User: How can a nanobody grip a site where charged side chains surround exposed hydrophobic strands? The target is a TonB-dependent receptor plug domain-containing protein from a Gemmatimonadota bacterium.

Target: MRPHKLNRSMVASFALALGLAGCAAAGGAGMGGGSANELLAEDFTPDMQVLTLYQAVQRLRPAWLRGRGGQNPRVYVDGVMRGGLDELEALRVDQVQGAERMSPSDATTRYGTDHGGGVIFVLLRR

Starting nanobody: QLQLVESGGGLVQAGGSLRLSCTASGFIFSMGWFRQGPGKEREFVASINTYDGSTYYADSVKGRFTISRDNAKNTLYLQMNSLKSEDTAVYYCAATALILRKGPTREKYYNYWGKGTRVTVSS

This is the structural model for those sequences.
């Protein structure tokens, strides 16, 4: 259960899975519980390393994969728009430094209506 | 591929000011500055979040340094005022493909780096 307001001594997003006690301080080891809108390499357990990014997101953040209004999320990798959710199936967890989600409403406001299903940003390891 | 080119470094007297620039080619993403002083590990200086424009600063530079970005020129700036000898370092422009909602200060989240520009602050 999440508070109605997303506010934080750590902000922008979350949960933090709790969101918060940020454990912890927002920047704690592993940064507390992490945000519902972000996954970092340390959030993936060792058994996930052989999974595709799609499978890992489905396990850890299934809401990221839901679209809105008949639109699926757009996927950006290393700052380049790559396509839709099938791009997450082409990536393995062990290639990923982090991923972030922009909600459908935020994506529409910032990028326009063709991003109305939200955005997933992926940063690959170097 | 994204490339980052810094400029504006040089020799300046303590108390003086200097403005660093970093021109990026490529897609919009969050950017920041790191620095490495003599005998020290590279450390975070400042970042600007592409998502909402918010800025984050290391405690050692708050109130003296200002990060800004000109989106039309795709250029990141670091205005450095009230410079101290401790600010002597190679300054690196860095960029990330993440939105950086929380303004991360750790190098591993920055996947693009410039070659650096040297700043020397003399007493």

Reply: It must cover greasy surface while giving any buried polar groups new partners. Initially, binder L98 rests against target A99, E100 and L123, while binder I99 and L100 form backbone hydrogen bonds with target E100. All structures and binding outcomes here are computed predictions, not measurements. Numbering is sequential along each chain, not an antibody scheme.

User: Would you expect I to K at position 99, with R to D at 106, to help the binder engage?

Reply: No, they should hinder engagement. Binder I99 touched target F121, and binder R106 grazed target E42. The variant has no reliable pose, but lysine may suit the aromatic neighbor poorly, and aspartate may repel the glutamate.

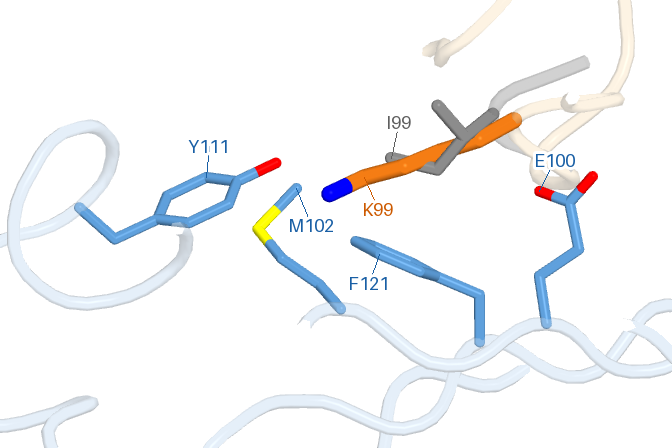
I to K at 99, overlaid on the earlier pose near target E100 and F121, with the old side chain gray, the new orange and target residues blue. Dashes in these pictures mark polar contacts in a single prediction; the text counts only contacts that most of the models share.

User: Is N to Y at 111, with Y to W at 112, harmful or helpful?

Reply: Harmful, the predictions suggest. Binder N111 lay against target L123, and binder Y112 hydrogen-bonded to target D78's backbone. Larger rings may fit badly here, though the variant's placement is uncertain.

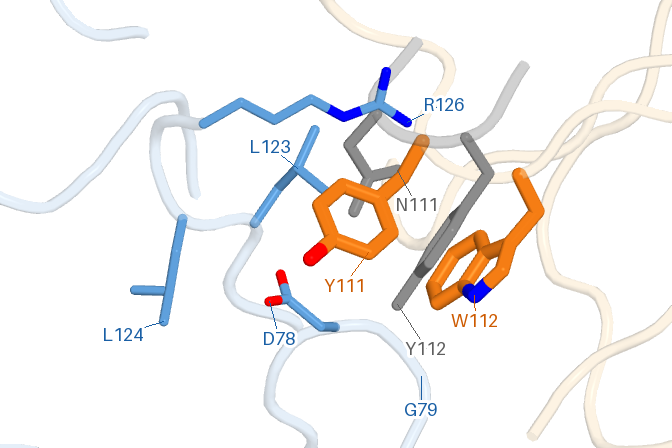
N to Y at 111 and Y to W at 112, near target D78 and L123.

User: Could F to N at 29, K to R at 102 and N to R at 111 weaken the interaction?

Reply: Unlikely; they should strengthen it. The pose shifts, and two previously idle positions find partners: binder N29 hydrogen-bonds to target R110, while binder R102 forms salt bridges with target E38 and D43. Binder R111 keeps touching target L123 and pairs with target D78, despite the target's positive R126 nearby. Charge matching plausibly helps, though no mutation is isolated. All three carry forward.

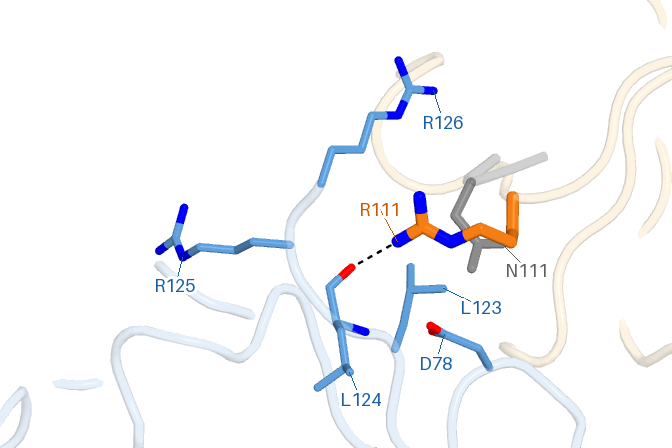
N to R at 111, near target D78, L123 and R126.

User: Say whether L to V at 98 hurts or helps binding.

Reply: It hurts predicted binding badly. Binder L98 nestled among target G98, E100, F121 and L123. With valine, no dependable pose emerges, probably because the shorter, beta-branched side chain cannot fill that space.

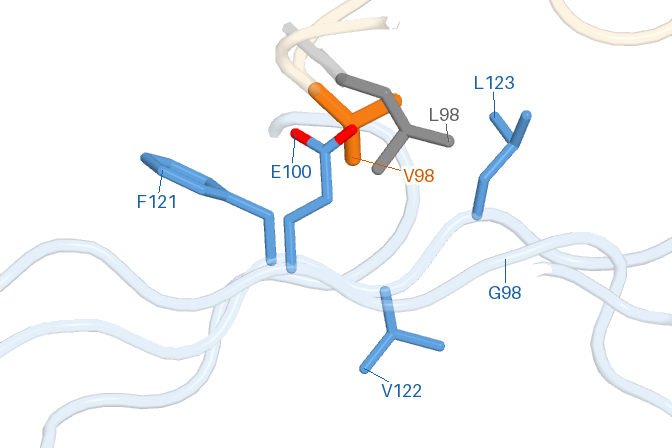
L to V at 98, overlaid on the earlier pose near target F121 and L123.

User: Would you expect T to W at 96 and I to H at 99 to help?

Reply: No, they should hinder engagement. Binder T96 brushed target L123, whereas tryptophan finds no lasting partner. Histidine keeps the backbone bond to target E100, but the pose shifts. Despite a new bond from binder I28, binder L100, R102 and Y109 each lose a hydrogen bond, which may explain the decline.

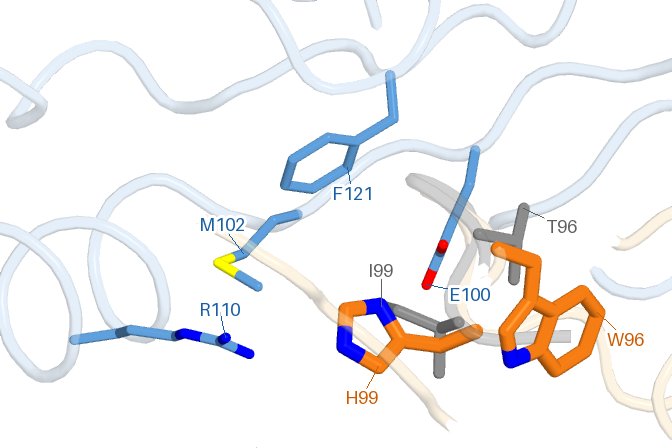
T to W at 96 and I to H at 99, with the old binder overlaid on the new pose near target E100 and F121.

User: Is T to S at 96, with Y to L at 109, harmful or helpful?

Reply: Helpful, according to the predictions, and both are kept. Serine skims target L123 as threonine did. Leucine covers target L40, Q97 and L123 like tyrosine, but gives up the hydrogen bond to target E42. An aliphatic side chain may suit this largely greasy patch, although the contacts don't clearly explain the gain.

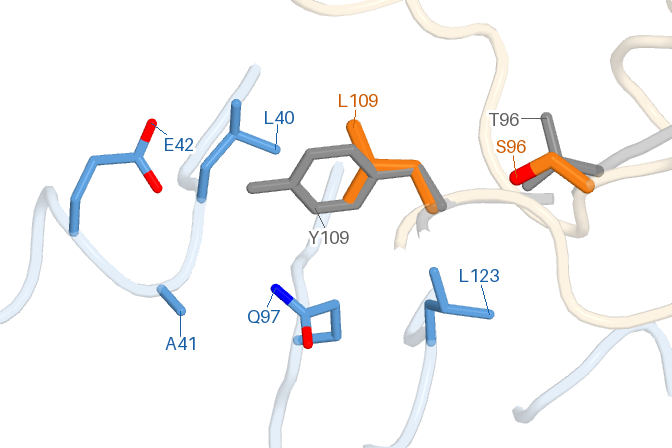
T to S at 96 and Y to L at 109, near target L40, Q97 and L123.

User: Could Y to I at 51 weaken the interaction?

Reply: Unlikely; predicted binding stays similar. Isoleucine still touches target M102 and trades a hydrogen bond to target D106 for contact with target R110, apparently an even exchange. The best design so far keeps tyrosine.

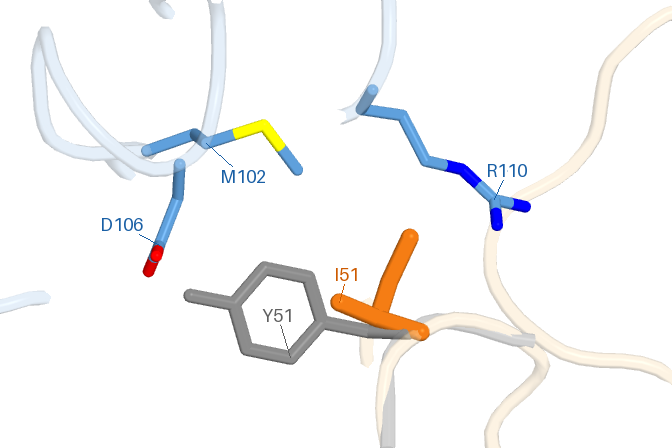
Y to I at 51, near target M102, D106 and R110.

User: Say whether A to E at 97 hurts or helps.

Reply: It is predicted to hurt greatly. Alanine sat against target D78; glutamate instead touches target G79 and hydrogen-bonds to its backbone. Placing a larger, negative group beside an aspartate probably costs more than that bond returns.

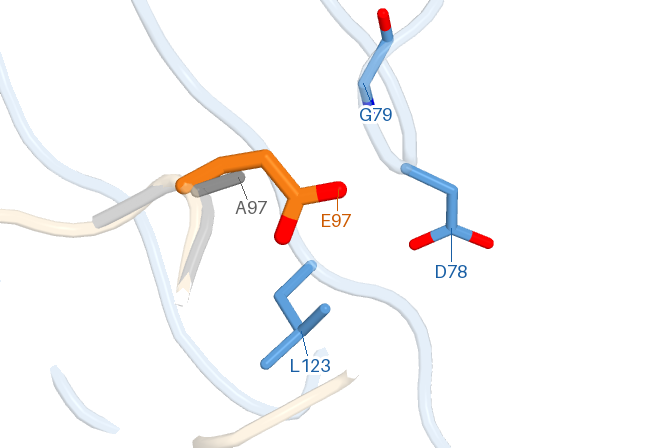
A to E at 97, with the old binder overlaid on the new pose near target D78 and G79.

User: Would you expect Y to I at 51 to help alongside Y to S at 110?

Reply: No, this should hinder engagement severely. Isoleucine makes the same trade as before, and neither residue at binder position 110 holds a target contact. Yet binder R102 loses its hold on target L40 and D43. Since isoleucine alone was neutral, suspicion falls on serine or the combination; perhaps binder Y110 supports the loop's shape.

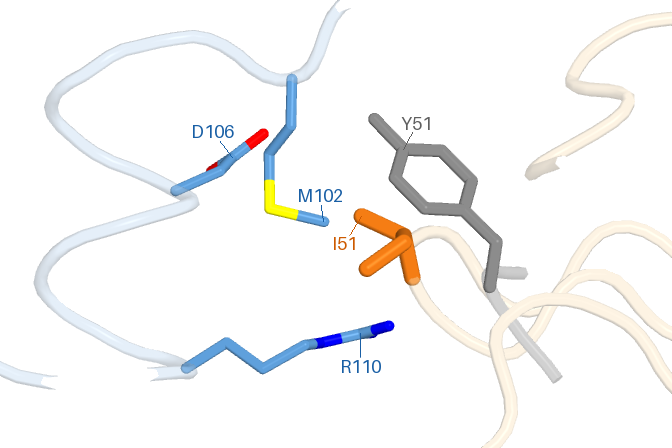
Y to I at 51 in this paired variant, near target M102, D106 and R110.

User: Is combining N to W at 29, Y to N at 51 and R to K at 111 harmful or helpful?

Reply: Harmful, as modelled. Tryptophan drops the hydrogen bond to target R110 and lies against target M102, Y111 and F121. Binder N51 takes up bonding to that arginine but leaves target M102 and D106. Lysine preserves the salt bridge to target D78. No single cause stands out.

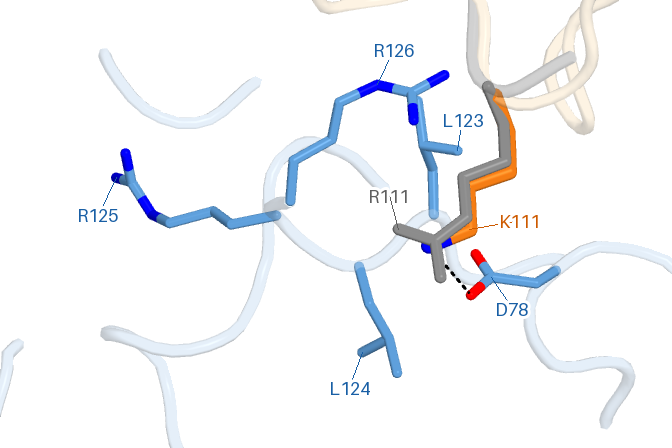
R to K at 111, near target D78 and L123.

User: Could L to W at 98, R to Q at 101 and R to H at 102 weaken the interaction?

Reply: Yes, predicted binding falls sharply, leaving no trustworthy pose. Tryptophan may overfill leucine's niche, and mostly neutral histidine would poorly replace arginine's salt bridges to target E38 and D43. Binder R101 had only glancing contacts.

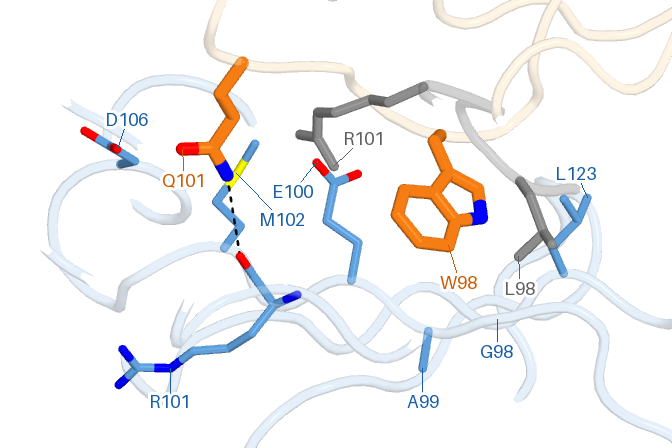
L to W at 98 and R to Q at 101, near target E100 and L123.

User: Say whether N to M at 29, with R to W at 102, hurts or helps.

Reply: It should hurt a great deal. The variant cannot be placed reliably, but methionine lacks the amide that could bond to target R110, and tryptophan offers no charge to target E38 and D43.

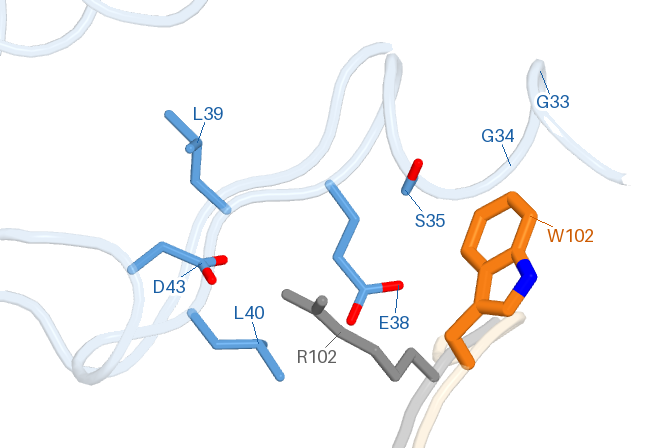
R to W at 102, near target E38, L40 and D43.

User: Would you expect I to E at 28, L to R at 98 and L to H at 100 to help?

Reply: No, they should hinder engagement badly. Binder I28 only grazed target R110, and binder L100 bonded through its backbone. Putting charge where binder L98 met target F121 and L123 is a plausible cause, but no convincing pose is available to support it.

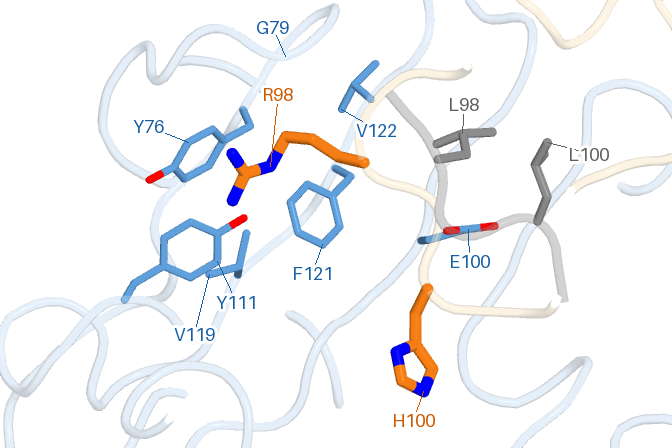
L to R at 98 and L to H at 100, overlaid on the earlier pose near target E100 and F121.

User: Is S to H at 30 harmful or helpful?

Reply: Helpful, by prediction, so histidine joins the best design so far. Neither residue touches the target consistently, leaving the gain unexplained.

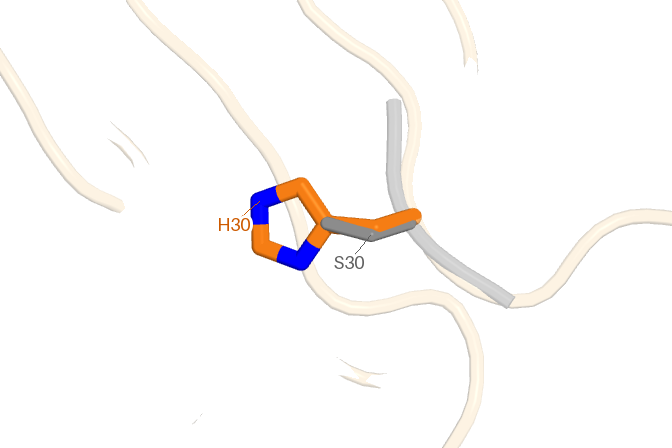
S to H at 30, with no target residue close enough to draw.

User: Could R to P at 106, with L to Y at 109, weaken the interaction?

Reply: Yes, it is expected to weaken it greatly. Binder R106 had formed a salt bridge with target E42, which proline loses. Tyrosine retains leucine's contacts and regains its hydrogen bond to that glutamate. Lost charge or a constrained backbone may be responsible, but the two mutations' effects cannot be separated.

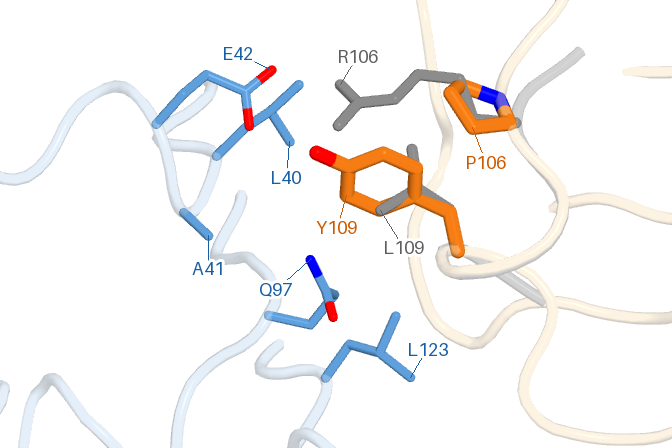
R to P at 106 and L to Y at 109, near target L40, E42 and Q97.

User: Which design comes out best, and what does this target want?

Reply: The best design is: QLQLVESGGGLVQAGGSLRLSCTASGFINHMGWFRQGPGKEREFVASINTYDGSTYYADSVKGRFTISRDNAKNTLYLQMNSLKSEDTAVYYCAASALILRRGPTREKLYRYWGKGTRVTVSS

It carries F to N at 29, S to H at 30, T to S at 96, K to R at 102, Y to L at 109 and N to R at 111. It is predicted to bind far better than the start, with a confidently modelled interface.

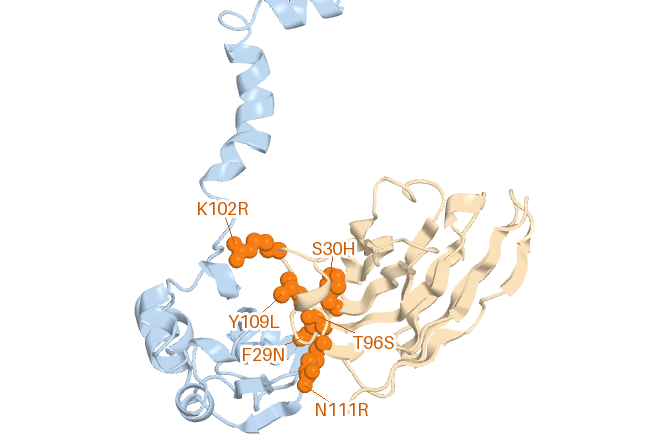
The final complex, with the target pale blue, the binder pale orange and changed side chains as orange spheres.

The predictions favor a hydrophobic center edged with positive charge. Leucine at binder position 98 fits against target F121 and L123, leucine at 109 covers target L40 and L123, and binder positions 99 and 100 supply backbone bonds to target E100. Around them, binder R102 pairs with target E38 and D43, binder R106 with target E42, and binder R111 with target D78.

They also favor keeping the binder's small A97, its H30 and Y110, and Y112, which bonds to the target backbone. Binder position 51 accepts tyrosine or isoleucine. The clearest things to avoid are shortening residue 98 and placing an acid at 97. Bulk or charge at 98 and removal of those arginines also look unfavorable, though that evidence comes from combined mutations.